Designing a nanobody against a PaaI family thioesterase

The surface this nanobody covers is a patch of beta strands and their adjoining loops on a PaaI family thioesterase from Roseobacteraceae, with both hydrophobic and charged side chains. All structures and binding effects described here are computed, and none has been measured.

Target sequence: MVGYRTEIDTQTGACLVMLELAPQHLNRNGLLHGGIVATLMDVVCGNTASQHFDAALHPPVVTVSLTLSYIAAARSGQVVASATATGGGASLAYVAGELVDGRGQILATATGVFKRIRG

Starting nanobody: QVQLQESGGGLVQPGGSLRLSCAASGSLASIYLVGWYRQPPGKQREWVATINSQGSTDYADSVKGRFAISRDNAKNTVYLQMNDLKPEDTAVYYCNAIMPMKRSWGQGTQVTVSS

Backbone model:
Amino acid sequence: MVGYRTEIDTQTGACLVMLELAPQHLNRNGLLHGGIVATLMDVVCGNTASQHFDAALHPPVVTVSLTLSYIAAARSGQVVASATATGGGASLAYVAGELVDGRGQILATATGVFKRIRG
Amino acid sequence: QVQLQESGGGLVQPGGSLRLSCAASGSLASIYLVGWYRQPPGKQREWVATINSQGSTDYADSVKGRFAISRDNAKNTVYLQMNDLKPEDTAVYYCNAIMPMKRSWGQGTQVTVSS
Repeated sequence: MVGYRTEIDTQTGACLVMLELAPQHLNRNGLLHGGIVATLMDVVCGNTASQHFDAALHPPVVTVSLTLSYIAAARSGQVVASATATGGGASLAYVAGELVDGRGQILATATGVFKRIRG
Repeated sequence: QVQLQESGGGLVQPGGSLRLSCAASGSLASIYLVGWYRQPPGKQREWVATINSQGSTDYADSVKGRFAISRDNAKNTVYLQMNDLKPEDTAVYYCNAIMPMKRSWGQGTQVTVSS
């Protein structure tokens, strides 16, 4: 539906979410829609939280909160989201994320809290 | 941590060519985007070219058709082949590597195009 790809770096375990921008991702002014940004950031932060809890089992998580700052516009090309765990314990994880364009410009940042749930 | 070292800058006449190298001292495999930027005298740093981990490239309009970016993962090195150089290409050229939540910059290499 959105058309993003998720990749896991086999050496570091880092999750990347990549999307090639197409017209369905853009608002009527030709700019990357804020809802698409939120989707990419929720996915990358959630996957990062899941890995933080257990990289082998990759347990299911739910979003408790996700706060976004929209910094720059994008019109075309690839965008890449990445994230890192910043804290947490057995049941909650705190995650920071960013979205960049094909030039490496920061388009958005996120902070999130995710809860581990039973599968 | 990835450290970057640029090389290959110098003085060249208009119409000449140079090849810049950006050697990475860490794992290039963790770098999903490498870019070349330049800072002309008295101006802000500007984007020149990027190459992603799949080999896809993009260029600023001012250099399209004259510059080519490439990467050699076996050597942990990214190249910028610069052809048909013009005086307005004079700048310090910087290599930039983007990893998940991390950035690295090199210290720069001077390119001077002057007759």

Residues are numbered sequentially along each chain, without an antibody numbering scheme. Each step applies several edits to the running best, initially the starting nanobody. Edited positions always belong to the binder, and the residues they touch belong to the target.

Step 1 makes Y32F, Q54G and M101G. Tyr32 lies against Leu16, Val80 and Val100, and Gln54 grazes Arg5. Met101 rests on Ser82 to Thr84 and Ala96 to Glu98, with a backbone hydrogen bond to Ser82. The set is predicted to be damaging. Phe32 keeps its partners, but Gly54 loses touch and Gly101 only brushes Ser82 and Thr84, so lost packing at 101 is a likely cause.

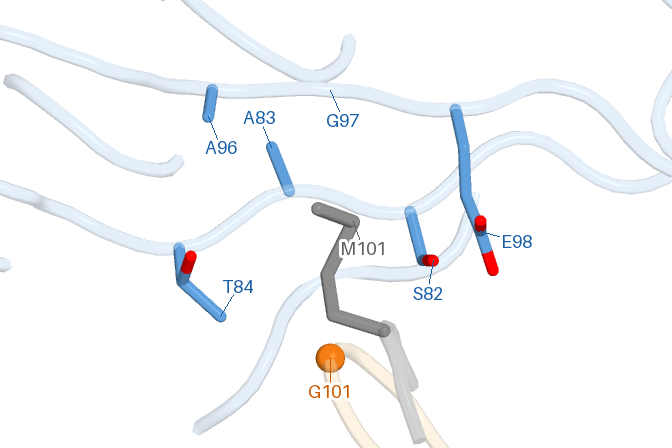
M101G beside target Ser82 to Thr84 and Ala96 to Glu98, with the old side chain gray, the new one orange and target residues blue. The close-ups each come from a single predicted structure, whose polar contacts are dashed; only those that persist from model to model count as bonds in the text.

Step 2 changes CDR3 with M99N, P100H and R103T. Met99 barely reaches Glu98, Pro100 sits on Ala14 and Leu16, and binder Arg103 forms a salt bridge with Glu98. The prediction is severely damaging, with no reliable pose. Losing the charge pair or proline's rigidity could be responsible.

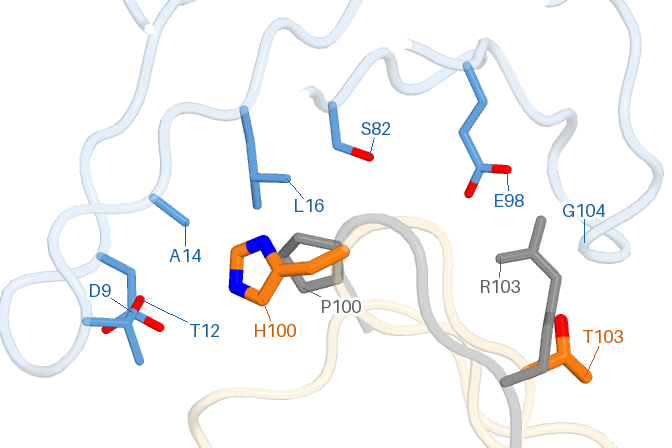
P100H and R103T laid onto the earlier pose, near target Ala14, Leu16 and Glu98.

Step 3 combines Y32H, L33Y, Q54M and R103P. Tyr32 covers the hydrophobic patch around Leu16, Leu33 contacts target Gly102 and Arg103, Gln54 skims Arg5, and binder Arg103 pairs with Glu98. These edits are predicted to be very damaging. The binder cannot be placed confidently, perhaps because the patch and the salt bridge are disturbed together.

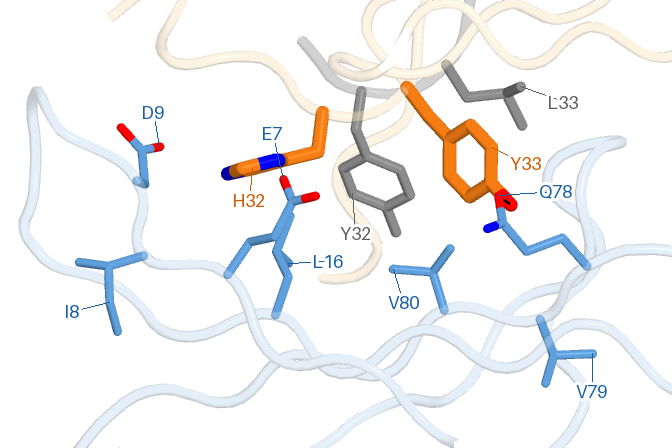
L33Y and Y32H with target Leu16, Gln78 and Val80.

In step 4, S27L and A29E replace residues that brush Gln11, Y32L replaces the ring on the Leu16 patch, and R103L replaces the partner of Glu98. The computed effect is strongly damaging, and the pose is uncertain. Leucine offers neither a broad ring nor a charge, which may matter at 32 and 103 respectively.

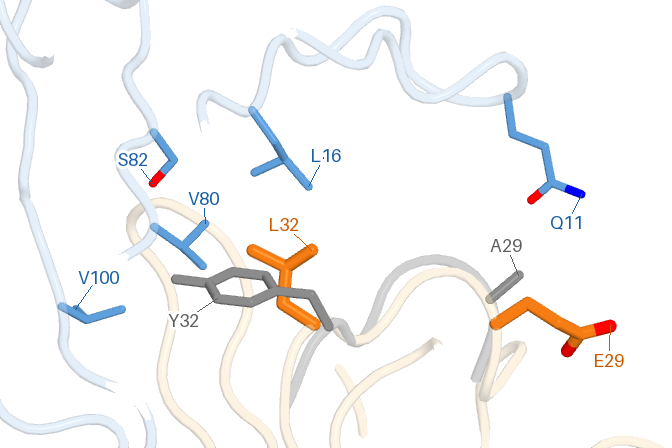
Y32L and A29E laid onto the earlier pose, near target Gln11, Leu16 and Val80.

Step 5 brings S27N, T50W, Q54R and M101D. Ser27 grazes Gln11 and Gln54 grazes Arg5. Thr50 hydrogen-bonds to the backbone of Gly102 and touches target Arg103, while Met101 lies across the strands. The combination is predicted to be highly damaging, leaving no dependable pose. Tryptophan may crowd the loop, and Arg54 and Asp101 would each approach a like charge.

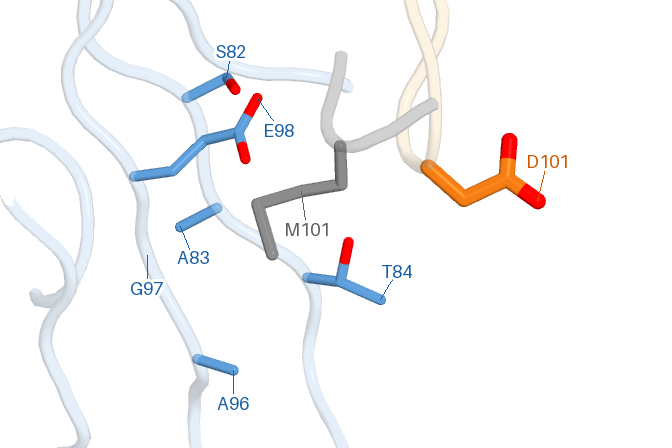
M101D with target Ser82 to Thr84 and Ala96 to Glu98.

Step 6 makes S30G, Q54E and I98L. Ser30 and Gln54 lightly touch Asp9 and Arg5 respectively, and Ile98 rests on Gly104. This set is predicted to be advantageous, and all three edits enter the running best. Glu54 forms a salt bridge with Arg5, a plausible source of the gain despite nearby Glu7. Gly30 and Leu98 keep their predecessors' contacts. Binder Arg103 now packs against Ile106, while Leu33 loosens from target Arg103.

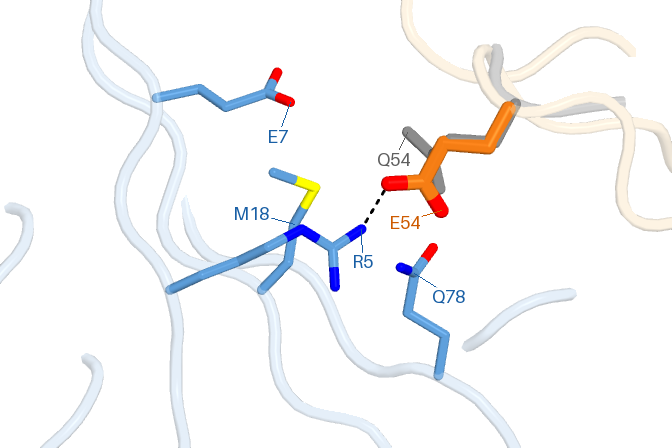
Q54E with target Arg5, Glu7, Met18 and Gln78.

Step 7 tries G30R, N52K, E54D and M101D. Gly30 skims Asp9, Asn52 hydrogen-bonds to Gln78, Glu54 pairs with Arg5, and Met101 spans the strands. The result is predicted to be severely damaging. Arg30 gains a salt bridge to Asp9 and a hydrogen bond to Gln11, and Lys52 retains Gln78. However, the shorter Asp54 loses Arg5, Asp101 has only a backbone hydrogen bond to Thr84, and the binder loses contacts with target Val100 and Gly104 from Tyr32 and Leu98. The new polar contacts apparently cannot repay these losses.

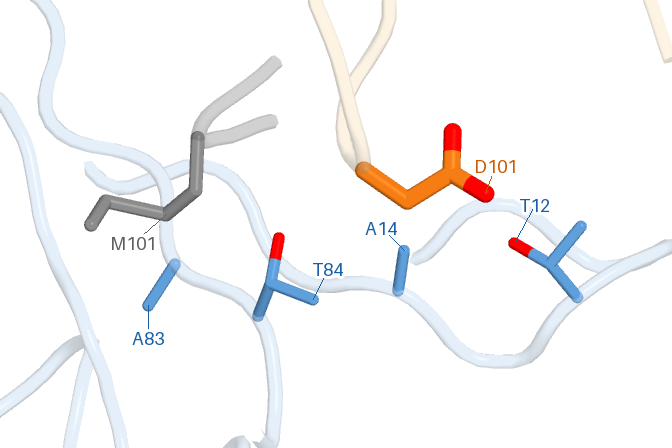
M101D near target Ala83 and Thr84, with the old binder laid onto the new pose.

Step 8 introduces L33Q, E54W and M101S. Leu33 brushes the loop from Asp101 to Gly104, Glu54 holds Arg5, and Met101 covers the strands around Ala96. The predicted effect is very damaging, and no trustworthy pose emerges. Giving up both a charge pair and a long hydrophobic side chain may explain it.

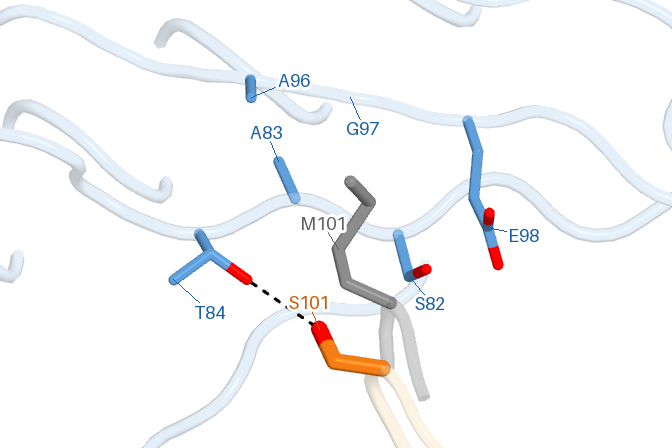
M101S with target Ser82 to Thr84 and Ala96 to Glu98.

Step 9 makes L33N, L98N and R103Y. Leu33 skims that same loop and Leu98 lies on Gly104. Binder Arg103 pairs with Glu98, hydrogen-bonds to the Gly104 backbone and touches Ile106. This is predicted to be highly damaging, with the placement unresolved. Tyrosine cannot supply the salt bridge, and asparagine probably packs less well than leucine.

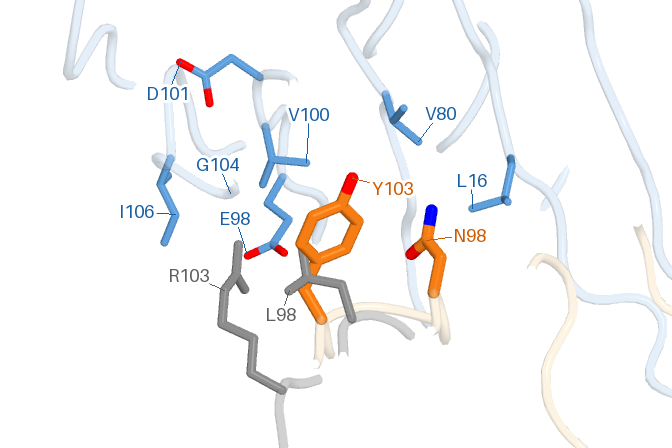
R103Y and L98N with target Glu98, Gly104 and Ile106.

Step 10 alters CDR1 with A29L, Y32H and L33T. Ala29 grazes Thr12, Tyr32 covers the Leu16 patch, and Leu33 brushes the Gly102 loop. The model predicts a strongly damaging effect. The binder shifts: His32 hydrogen-bonds to Arg5 and Gln78 and touches Met18, Thr33 bonds to Gln78, and Leu29 has no steady partner. Binder Tyr37 and Thr50 lose their contacts with target Arg103. Polar residues here seem to favor a different, poorer fit.

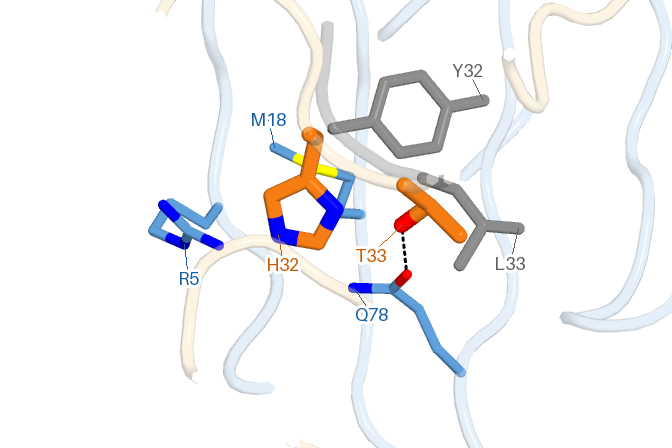
Y32H and L33T with target Arg5, Met18 and Gln78, the old binder laid onto the new pose.

Step 11 joins A29L, Y32V and N52D, at positions that graze Thr12, cover the Leu16 patch and hydrogen-bond to Gln78, respectively. The trio is predicted to be severely damaging and yields no convincing pose. Valine may be too short to cover the patch, though the other edits could contribute.

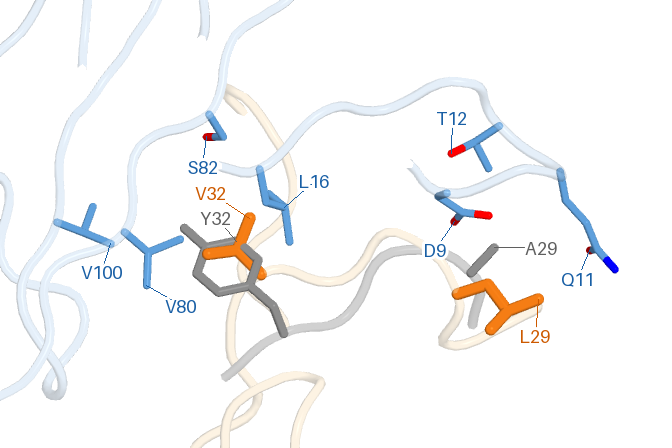
Y32V and A29L with target Thr12, Leu16, Val80 and Val100.

Step 12 makes A29L, Y32F, L33I and N52K. Ala29 and Leu33 lightly touch Thr12 and the Gly102 loop, Tyr32 sits on the Leu16 patch, and Asn52 bonds to Gln78. Together they are predicted to be very damaging, and the pose is unreliable. Phe32 and Lys52 each kept their contacts in earlier steps, so the contacts offer no clear explanation.

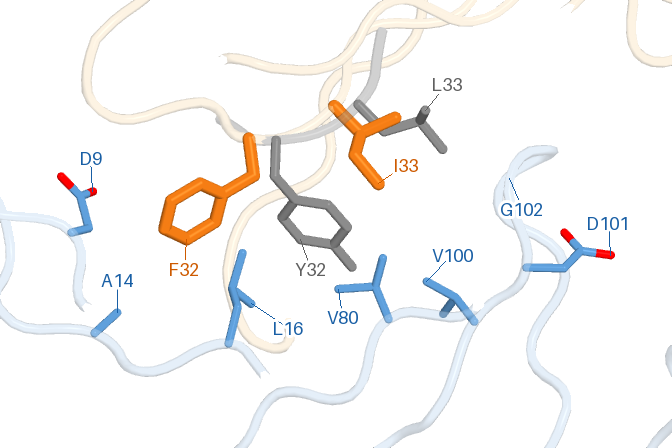
Y32F and L33I with target Leu16, Val80, Val100 and Gly102.

Step 13 applies A29T, P100F, M101F and R103L. Ala29 skims Thr12, Pro100 now rests on Ser82, Met101 spans the strands, and binder Arg103 holds Glu98. The computed outcome is highly damaging, without a credible pose. Adjacent rings may crowd the sheet, and the salt bridge is removed as well.

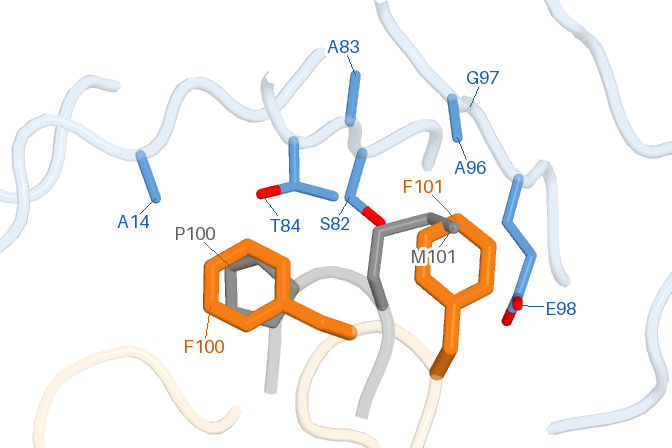
M101F and P100F with target Ser82 to Thr84 and Ala96 to Glu98.

In step 14, Y32R, L33I and R103I replace the ring on the Leu16 patch, a light contact with the Gly102 loop, and the partner of Glu98. They are predicted to be strongly damaging. No firm placement is found, plausibly because charge is added at a hydrophobic site and removed from a charged one.

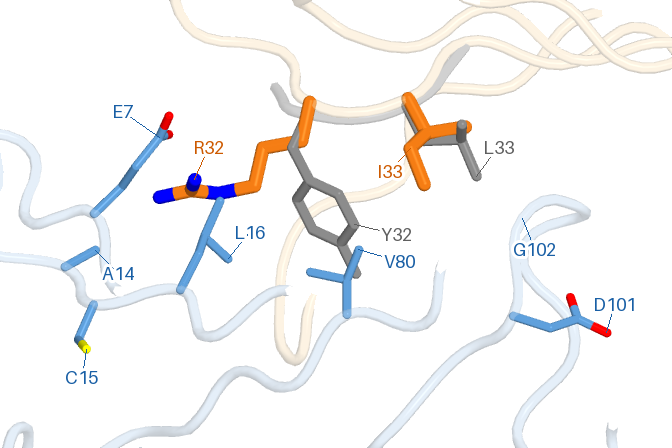
Y32R and L33I laid onto the earlier pose, near target Leu16, Val80 and Gly102.

Step 15 makes V34L, S56T and M101G. Val34 and Ser56 have no steady target contact, whereas Met101 packs across the strands. The prediction is damaging. Leu34 and Thr56 stay out of contact, and Gly101 barely reaches Thr84. Binder Tyr32 gains a hydrogen bond to Glu98 and Leu33 regains target Arg103, but the missing side chain at 101 probably outweighs both.

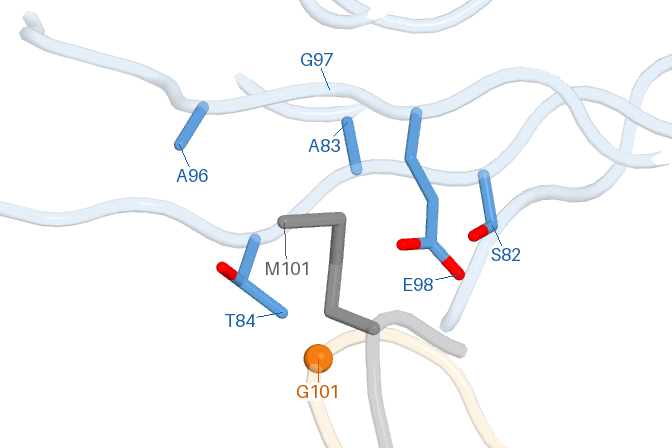
M101G with target Ser82 to Thr84 and Ala96 to Glu98.

Step 16 combines G30N, P100Y and R103K. Gly30 brushes Asp9, Pro100 lies on Ser82, and binder Arg103 engages Glu98, Gly104 and Ile106. The set is predicted to be severely damaging, leaving the pose in doubt. Lysine keeps the charge but lacks arginine's flat, hydrogen-bonding head, although the bulky Tyr100 could equally be responsible.

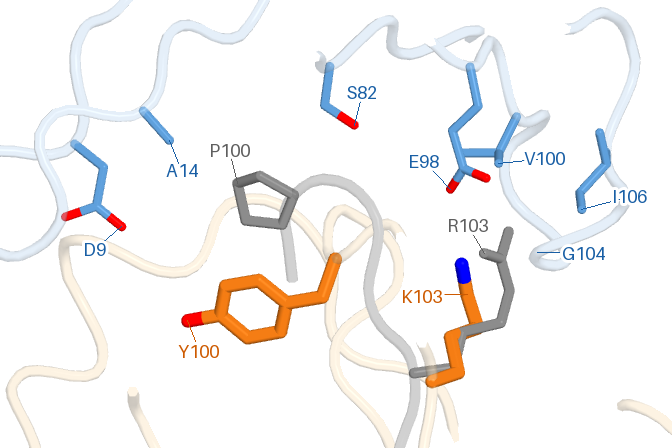
R103K and P100Y with target Ser82, Glu98, Gly104 and Ile106.

Step 17 makes V34L, D58N, M99Q and M101L. Val34, Asp58 and Met99 have no steady partners, while Met101 spans the strands and bonds through its backbone to Ser82. The combination is predicted to be advantageous, and all four edits join the running best. Leu101 packs against Ala83, Ala96, Gly97 and Glu98, without the Ser82 bond. Asn58 grazes Gly102, and Leu34 and Gln99 stay out of contact. Leucine may fill the site with less flexibility than methionine, but no edit's share is isolated.

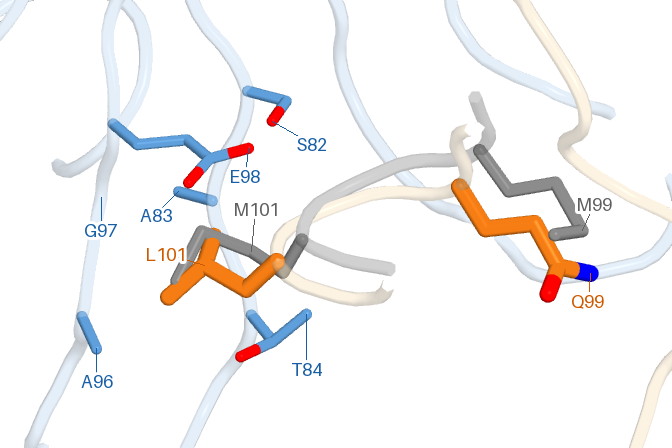
M101L and M99Q with target Ser82 to Thr84 and Ala96 to Glu98.

Step 18 tries Y32R, T50Q, N52S and N58H. Tyr32 covers the Leu16 patch, Thr50 and Asn52 hydrogen-bond to the Gly102 backbone and Gln78 respectively, and Asn58 skims Gly102. A very damaging effect is predicted, with no secure pose. Arginine probably suits the patch poorly, and changed side-chain lengths could break both bonds.

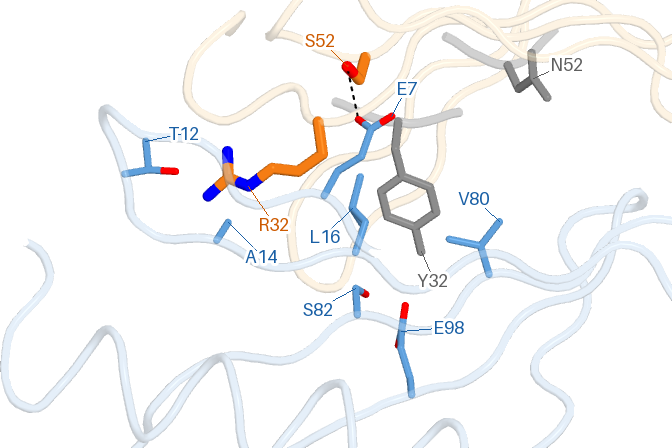
Y32R and N52S with target Leu16, Val80 and Glu98.

Step 19 brings G30S, L33I, T50R and R103K. Gly30 now hydrogen-bonds through its backbone to Asp9, Leu33 and Thr50 meet the Gly102 loop, and binder Arg103 pairs with Glu98. These edits are predicted to be highly damaging, and the binder cannot be placed reliably. Arg50 may be repelled by target Arg103, and lysine may again fall short of arginine.

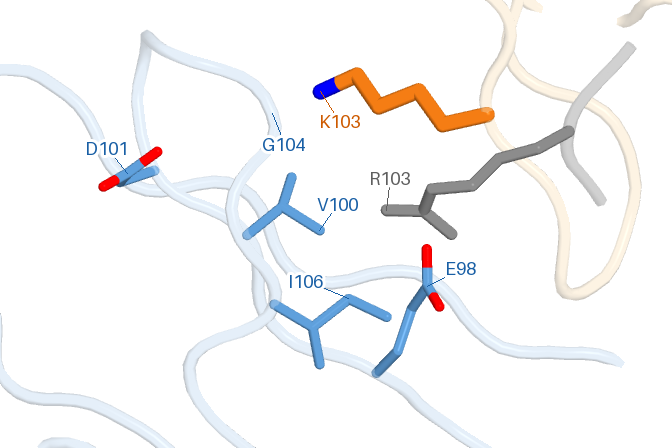
R103K with target Glu98, Gly104 and Ile106.

The overall best is the design from step 17, carrying S30G, V34L, Q54E, D58N, I98L, M99Q and M101L. It is predicted to bind far better than the start, and its modelled interface is confident.

Final nanobody: QVQLQESGGGLVQPGGSLRLSCAASGSLAGIYLLGWYRQPPGKQREWVATINSEGSTNYADSVKGRFAISRDNAKNTVYLQMNDLKPEDTAVYYCNALQPLKRSWGQGTQVTVSS

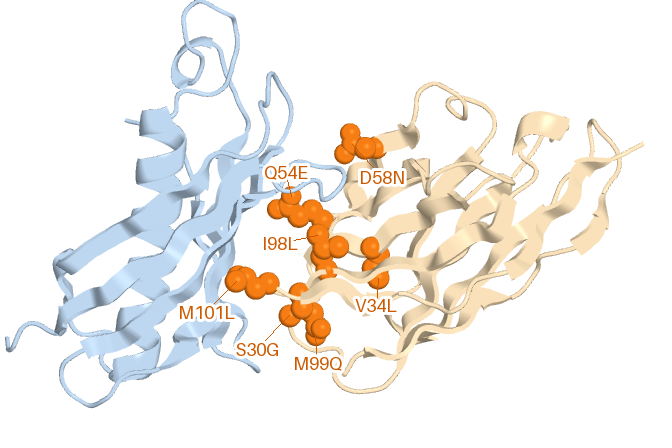
The final complex, with the target pale blue, the binder pale orange and side chains that differ from the start as orange spheres.

The predictions favor a binder that covers the target's hydrophobic strand surfaces and pairs with the charges beside them. They favor tyrosine at binder position 32, over Leu16, Val80 and Val100, and a sizeable aliphatic residue at 101, with leucine in the best design, over Ala83 and Ala96 to Glu98. Arginine at 103 meets target Glu98, and glutamate at 54 reaches target Arg5. Binder Tyr37, Trp47, Thr50 and Leu98 hold the target loop from Gly102 to Gly104, while binder Gly30, Asn52 and Pro100 meet Asp9, Gln78 and Ser82 respectively.

The predictions disfavor tiny or polar residues at binder position 101, small or charged ones at 32, and bulky ones at 50 and 100. Every design that replaces binder Arg103, even with lysine, loses a reliable pose. Because edits always come in groups, these preferences are inferences from recurring patterns.